# Mutating a minibinder against the ribonuclease P protein component

The target is the protein component of ribonuclease P from Gammaproteobacteria.

Target sequence: MPRAVSASPRKPFGFPRDHRLLKPDEFRAVFRTGQRVHNRHWMLVVAPGVTGSPARLGLAVSKKCAKRAVDRNRIKRVTRDWFRHAGLQGVDIVVTGKRGVADLSKPELRDSLKRLQRRLGSS

Starting binder sequence: QFTEEERADYKEFQRAFNEWLNIEDADSKEIKRKLKRIGEKFEDSKSYSDELDTLDAILAILD

Backbone model:
């Protein structure tokens, strides 16, 4: 049952605005200047953010990569969990799943993201 | 490999993508409709490319 009850908002929520890309203009800025890295199942677009600020995550999980909403939500949750542990700072990152990504299990999704993340450190 | 038709469709996307980068409102209904129409041409694409991945991402962002 959906509840309108909001938890206390005094702490940063999981993905507050300063940790998320939400507006098309924000995503567009990343695509304009960002470096693309990808593997078989993921594409990341990484652009400089504000130095010293938290990294921001934008999720672009299309119906082409996951037809069913339950699969898109699963992919989004894996990506958010990965992002919380990624230790990224000062960057804006867009994550999208490629066609076929929904075939992977949660551990496979996470491991594929971690492998791709290692390439971000090799300029 | 891309077919001749796929190459023409990718060029159409490249022009629309450049338009999206430069249009004042990134959430414009007009550019959204154009990108969606282009996306329909790739509904059953078996090719993988940076352009297709980018198109899919943008359509998810604008949805």
């Amino acid at each position: 049952m959906p509840r309108a009850v909001s938890a206390s908002p005094r702490k940063p929520f999981g993905f507050p605005r300063d940790h998320r890309l939400l507006k098309p203009d924000e995503f567009r800025a990343v695509f304009r200047t960002g470096q693309r890295v990808h593997n078989r199942h993921w594409m990341l677009v990484v652009a400089p953010g504000v130095t010293g600020s938290p990294a921001r995550l934008g999720l672009a999980v299309s119906k082409k990569c996951a037809k069913r909403a339950v699969d898109r939500n699963r992919i989004k949750r894996v990506t958010r969990d990965w992002f919380r542990h990624a230790g990224l700072q000062g960057v804006d990152i867009v994550v999208t799943g490629k066609r076929g990504v929904a075939d992977l299990s949660k551990p496979e999704l996470r491991d594929s993201l971690k492998r791709l993340q290692r390439r971000l450190g090799s300029s | 490999q891309f077919t001749e038709e796929e190459r023409a469709d990718y060029k159409e996307f490249q022009r629309a993508f450049n338009e999206w980068l430069n249009i004042e409102d990134a959430d414009s209904k007009e550019i959204k409709r154009k990108l969606k129409r282009i996306g329909e041409k790739f509904e059953d694409s078996k090719s993988y490319s940076d352009e297709l991945d980018t198109l899919d991402a943008i359509l998810a962002i604008l949805d």

All structures and changes in binding described here are computed predictions, and none has been checked by measurement.

## Trial 1: E to P at position 43

Each trial is compared with the parent, the best design so far, which at first is the starting binder. Its E43, in helix 2, forms a salt bridge with the target's K64. What happens when this glutamate becomes proline?

The mutation is predicted to be damaging and is not kept. P43 makes no lasting contact with the target, although the binder's I23 comes to rest against target R28. Proline has no charge to offer a lysine and lacks the backbone NH that a helix uses for hydrogen bonding, so either loss could be responsible.

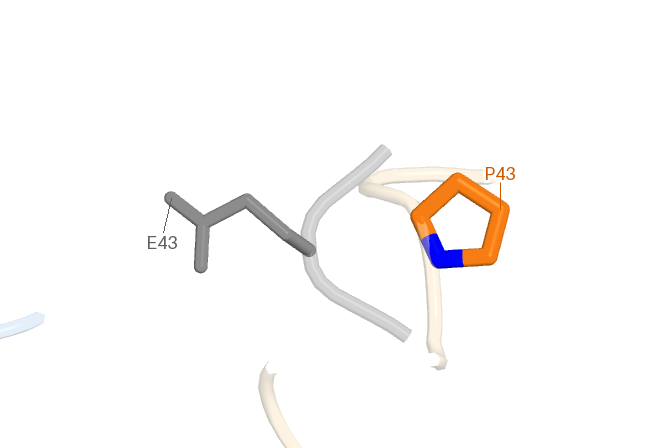
E to P at position 43, with the old binder laid onto the new pose, the old side chain gray and the new one orange; target residues, blue in these close-ups, are too distant to be drawn here. Each close-up shows one of several predicted models, with close polar atoms joined by dashes; a bond that most other predictions lack is treated as absent in the text.

## Trial 2: A to G at position 60

The binder's A60, in helix 3, sits against the target's own A60 and its S62. Does it matter if glycine takes its place?

Removing the methyl group is predicted to be damaging, so alanine stays. G60 only grazes target S62. The methyl probably fills a small space against this target loop, and glycine may also make the helix less stable.

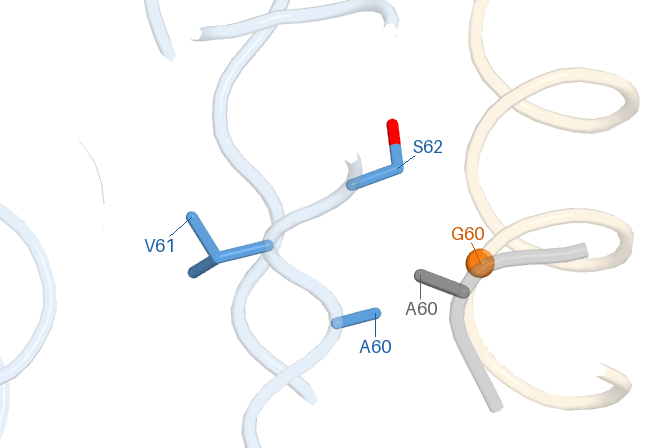
A to G at binder position 60, with target A60, V61 and S62.

## Trial 3: T to D at position 54

In helix 3, the binder's T54 leans on target F31 and hydrogen bonds to target R36. How does aspartate compare?

It is predicted to be tolerated, and with no clear gain the parent is retained. D54 still touches F31 and now forms a salt bridge with R36, while the binder's A57 and I58 also reach F31. A carboxylate suits an arginine partner, but the cost of stripping water from it may offset the benefit.

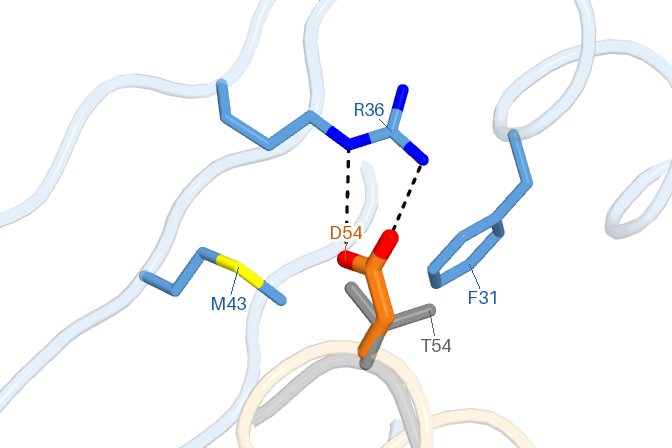
T to D at position 54, with target F31, R36 and M43.

## Trial 4: L to F at position 52, A to R at position 60, I to M at position 61

All three positions lie in the binder's helix 3. L52 rests on target R99, A60 on target A60 and S62, and I61 on target F27, F31 and A60. What follows from these larger or longer side chains?

The set is predicted to be severely damaging and is discarded. No reliable binding pose emerges, so there are no new contacts to read. Arginine looks a poor fit for a space that held a methyl group, especially on a positively charged target, but the trial cannot separate the three mutations.

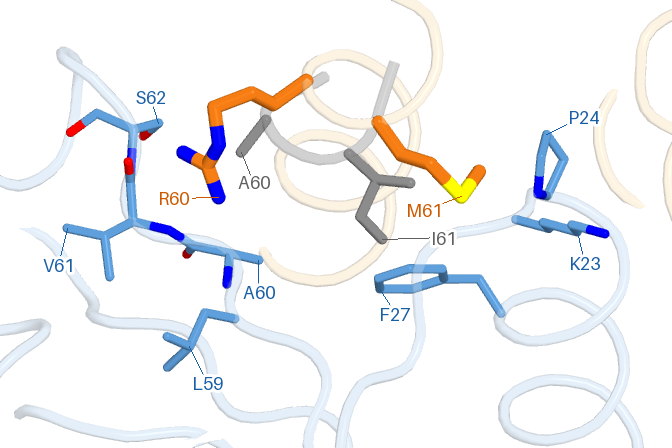
A to R at position 60 and I to M at position 61, with nearby target residues including F27, A60, V61 and S62.

## Trial 5: W to D at position 20, E to K at position 43, T to N at position 54

The binder's W20, in helix 1, lies against target R28 and F31. Its E43 pairs with target K64, and its T54 contacts target F31 and R36. What is the effect of changing all three?

Together the mutations are predicted to be highly damaging, and the parent stands. The variant cannot be placed on the target with any certainty. Aspartate gives up tryptophan's broad aromatic surface, and lysine puts a positive charge where an acid faced K64. Both are plausible causes, though none of the three mutations is tested alone.

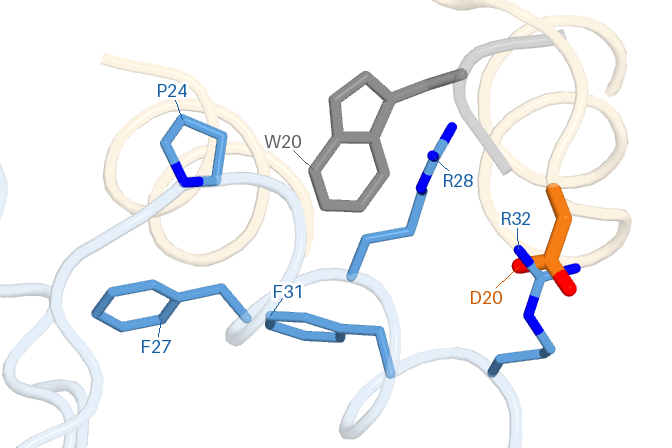
W to D at position 20, with the variant laid onto the earlier design's pose beside target residues including F27, R28 and F31.

## Trial 6: I to P at position 61

Near the end of helix 3, the binder's I61 nestles among target F27, F31 and A60. How does proline fare here?

This single mutation is predicted to be very damaging and is dropped. Again, no dependable pose is found. Proline probably cannot cover the hydrophobic patch as isoleucine does, and it may distort the helix end that also carries the binder's A60.

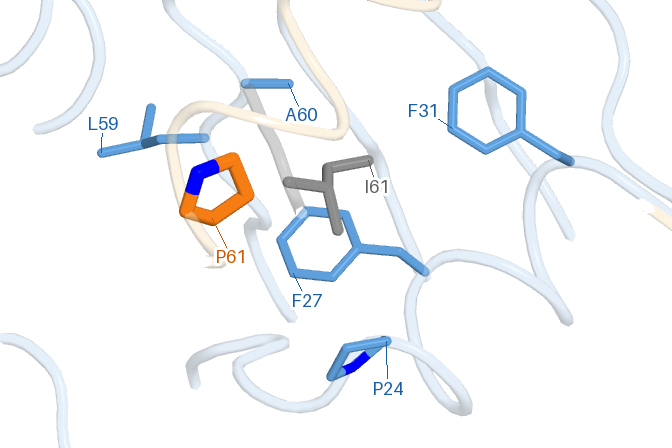
I to P at position 61, with the variant laid onto the earlier design's pose beside target residues including F27, F31 and A60.

## Trial 7: L to Y at position 21, A to F at position 26, Y to W at position 48

The binder's L21, in helix 1, touches target R28 and R32, and its backbone hydrogen bonds to R32. Its loop residues A26 and Y48 have no regular target partner. What do bulkier, aromatic side chains do at these sites?

The combination is predicted to be strongly damaging and is not carried forward. Y21 keeps its contacts with R32 but trades R28 for target F31. F26 reaches target P24, W48 finds no partner, and the binder's A57 meets F31.

Meanwhile, the binder's F17 leaves F31, its E43 loses target K64, and its L52 loses target R99. The added bulk may shift the binder away from contacts that matter more than the new ones, but no single mutation can be blamed.

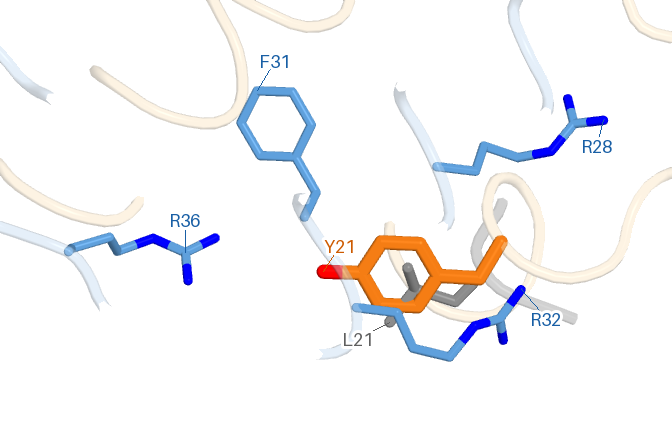
L to Y at position 21, with target R28, F31, R32 and R36.

## Trial 8: D to G at position 56

From helix 3, the binder's D56 lies against target K64 and forms a salt bridge with target R99. What changes with glycine?

The predicted effect is severely damaging, and aspartate stays. G56 merely brushes target S62. The binder's Y48 moves against R99, but its E43 loses the salt bridge to K64 and its L52 parts from R99. This suggests that D56 helps organize the contacts around both basic residues, although glycine could also loosen the helix.

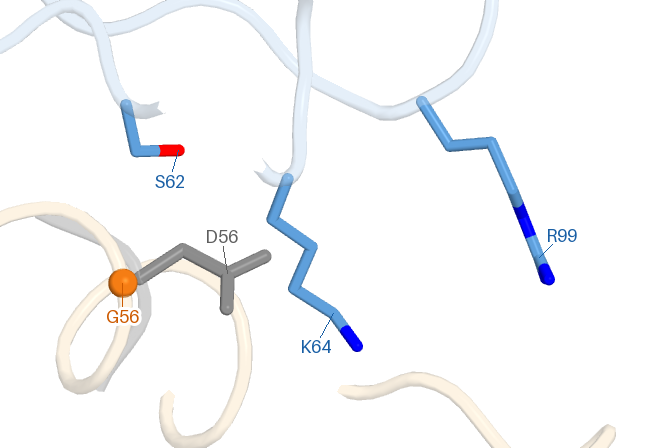
D to G at position 56, with target S62, K64 and R99.

## Trial 9: I to G at position 23

The binder's I23 sits in the loop after helix 1, where its backbone hydrogen bonds to target R28. What happens when its side chain is removed?

The mutation is predicted to be advantageous, and this variant becomes the parent. G23 has only a glancing contact with R28, but the binder's W20 now also reaches target F27. A more flexible loop may let the tryptophan settle further onto the aromatic patch. Unlike the glycines tried at positions 56 and 60, this one lies outside a helix and removes no side-chain contact with the target.

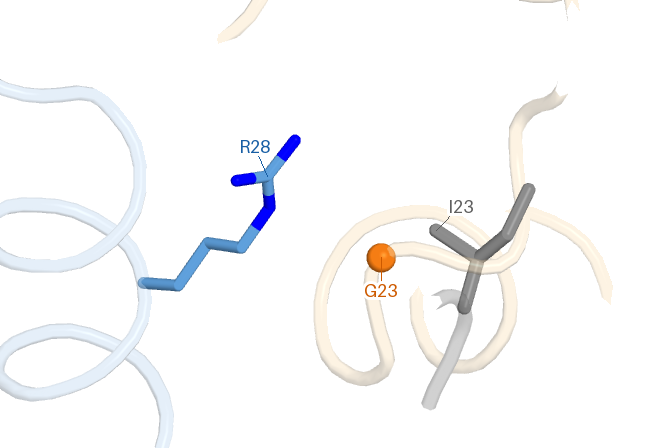
I to G at position 23, with target R28.

## Trial 10: D to G at position 25, T to E at position 54, L to I at position 55

In the current parent, loop residue D25 forms a salt bridge with target R28. In helix 3, T54 contacts target F31 and R36, while L55 has no lasting target contact. How do the three mutations fare together?

The trio is predicted to be advantageous, and all three pass into the new parent. Neither G25 nor I55 engages the target. E54 gives up F31 but forms a salt bridge with R36 and lies against target M43, and the binder's D53 gains contact with target H38.

Aspartate at position 54 also paired with R36, without a clear gain, so glutamate's longer reach may be what helps. The credit could equally belong to the other mutations, for instance through added freedom in the loop.

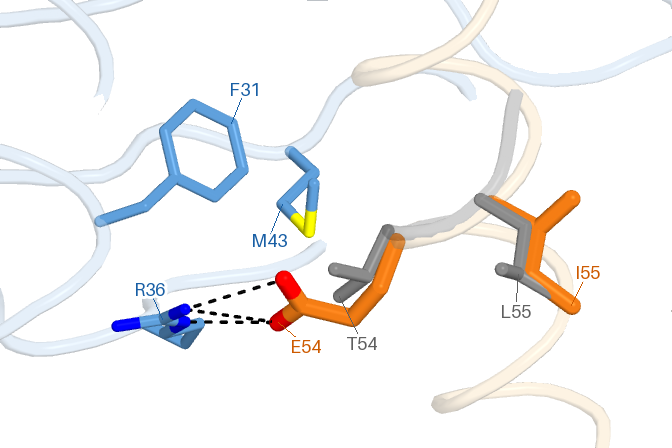
T to E at position 54 and L to I at position 55, with target F31, R36 and M43.

## Trial 11: E to D at position 40, K to E at position 46, Y to L at position 48

The binder's E40 is in helix 2, and its K46 and Y48 are in the following loop. None holds a steady contact with the target. Does replacing them affect predicted binding?

These mutations are predicted to be tolerated, leaving the parent in place. The new residues also stay clear of the target. The binder's E43 loses its salt bridge to target K64 and its close packing with target R99, and the contacts do not explain why this carries no evident cost.

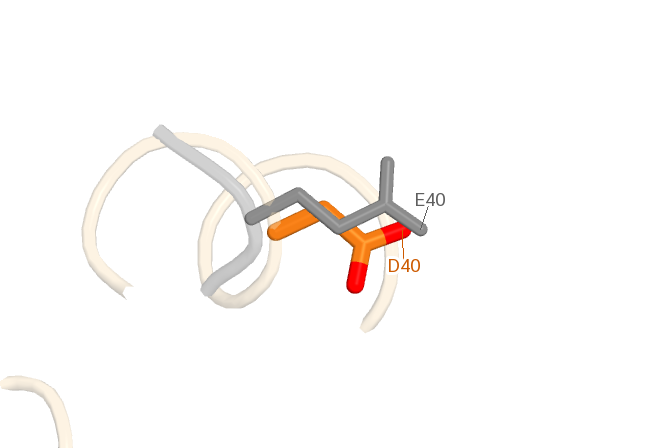
E to D at position 40, with no target residue near enough to be drawn.

## Trial 12: E to M at position 43

The parent's E43 forms salt bridges with target K64 and R99 and also lies along R99. What does methionine, similar in size but uncharged, do in its place?

The swap is predicted to be highly damaging, so glutamate is retained. M43 in the binder touches K64 but cannot form a salt bridge. Farther away, the binder's W20 loses target F27 and F31, and its D53 loses target H38.

Together with the proline result, this suggests that an acid here helps hold the whole binder in position. The K64 salt bridge alone is unlikely to be the explanation, since trial 11 loses it with little consequence.

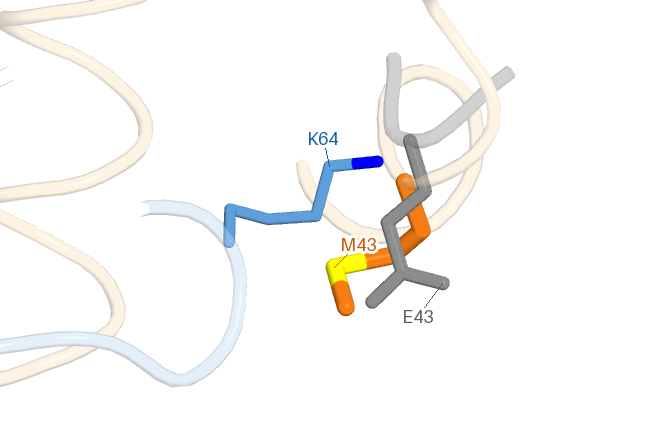
E to M at position 43, with the old binder laid onto the new pose beside target K64.

## Trial 13: Y to L at position 48

The binder's loop residue Y48 has no consistent partner on the target. What does leucine do without the accompanying mutations of trial 11?

Alone, it is again predicted to be tolerated, and the parent is unchanged. L48 stays off the target too, so the aromatic ring appears to add little to the interface.

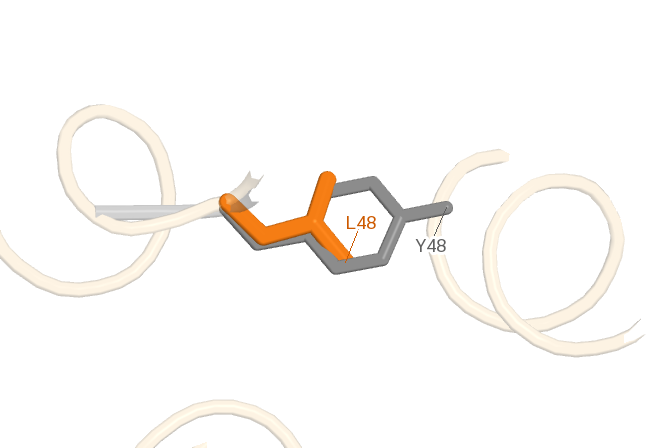
Y to L at position 48, with no target residue within drawing range.

## Trial 14: D to N at position 50

In helix 3, the binder's D50 just skims target H38. What is the effect of replacing its acid with an amide?

Asparagine is predicted to be tolerated but is not adopted. N50 makes the same faint contact with H38. The charge probably matters little because it has no salt bridge to support.

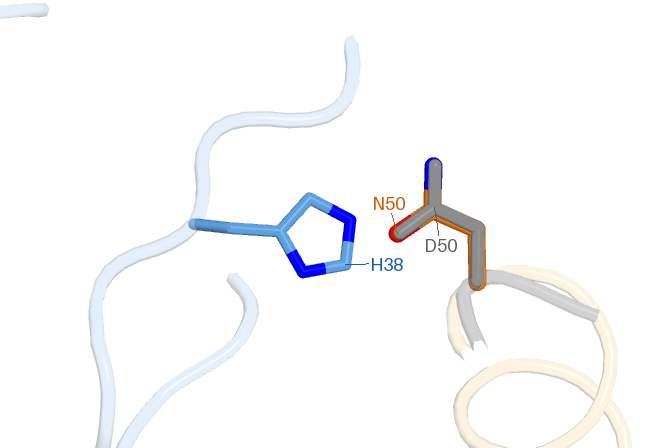
D to N at position 50, with target H38.

## Trial 15: I to L at position 31

The binder's I31, in helix 2, has no sustained contact with the target. Does its isomer leucine behave differently?

The exchange is predicted to be tolerated, and the parent carries on. L31 does not engage the target either, though the binder's E54 picks up a contact with target F31. A similar hydrophobic side chain away from the interface probably leaves the fold much as it was.

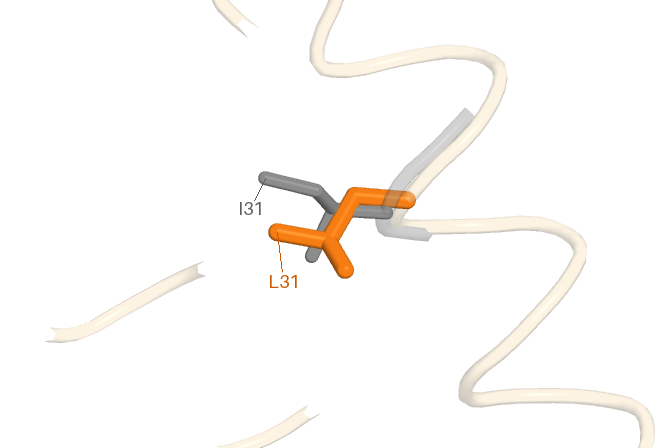
I to L at binder position 31, with no target residue close enough to appear.

## Trial 16: R to E at position 37, G to A at position 39, K to E at position 46

The binder's R37 and G39 lie in helix 2 and its K46 in the next loop, all without steady target contacts. What comes of reversing two charges and adding a methyl group?

The set is predicted to be tolerated and does not displace the parent. None of the new residues gains a target partner. Although the target is rich in arginine and lysine, extra negative charge seems to offer little when it has nothing to pair with directly.

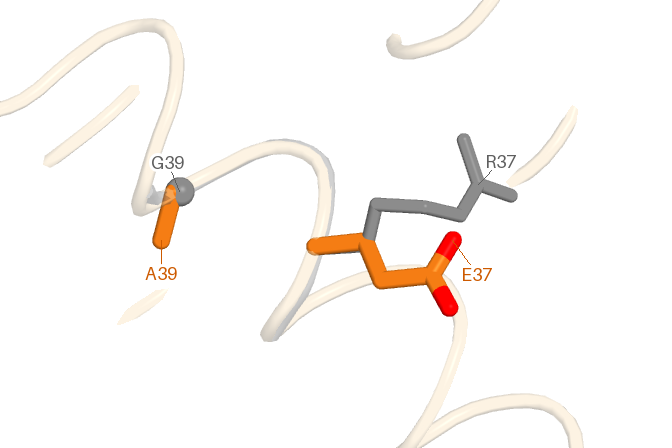
G to A at position 39 and R to E at position 37, with no target residue nearby to draw.

## The final design

The best design is the variant from trial 10. It carries I to G at position 23, D to G at position 25, T to E at position 54 and L to I at position 55. It is predicted to bind better than the starting binder, and its interface is modelled with confidence.

Final binder sequence: QFTEEERADYKEFQRAFNEWLNGEGADSKEIKRKLKRIGEKFEDSKSYSDELDEIDAILAILD

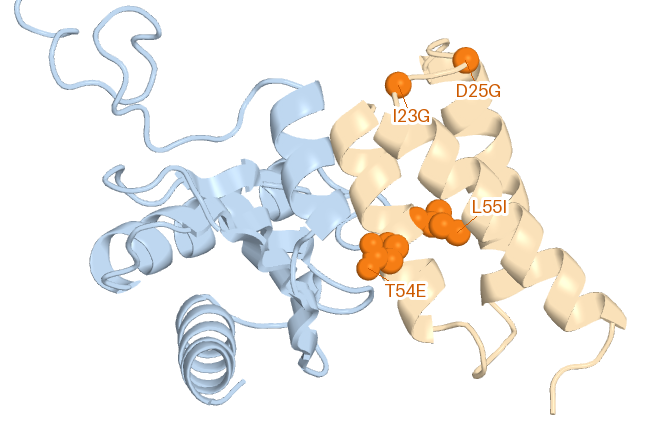
The whole final complex, with the target pale blue, the binder pale orange and the side chains that differ from the start as orange spheres.

## What this target wants from a binder

The predictions favor hydrophobic cover for the target's F27 and F31. The binder's W20 and I61 reach both rings, while its F17, L21 and A57 surround F31. The backbones of W20 and L21 also hydrogen bond to target R28 and R32, respectively. At binder position 60, alanine is favored against the target loop of A60, V61 and S62.

Around this patch, the predictions favor acids placed directly against basic residues. The binder's E43 pairs with target K64 and R99, and its D56 with R99, on which its L52 also rests. Its D53 pairs with target K98 and its E54 with target R36. The evidence is strongest for positions 43 and 56, where single mutations are predicted to be damaging. Glycine is favored in the loop at position 23, whereas G25, E54 and I55 are supported only as a group.

The changes to avoid are removing the acids at positions 43 and 56, and putting proline or glycine in place of helical residues that contact the target. Adding bulk at several interface positions at once also fares poorly, as does the combination that replaces W20. Binder positions 31, 37, 39, 40, 46, 48 and 50 accept the substitutions tried, with no clear predicted gain.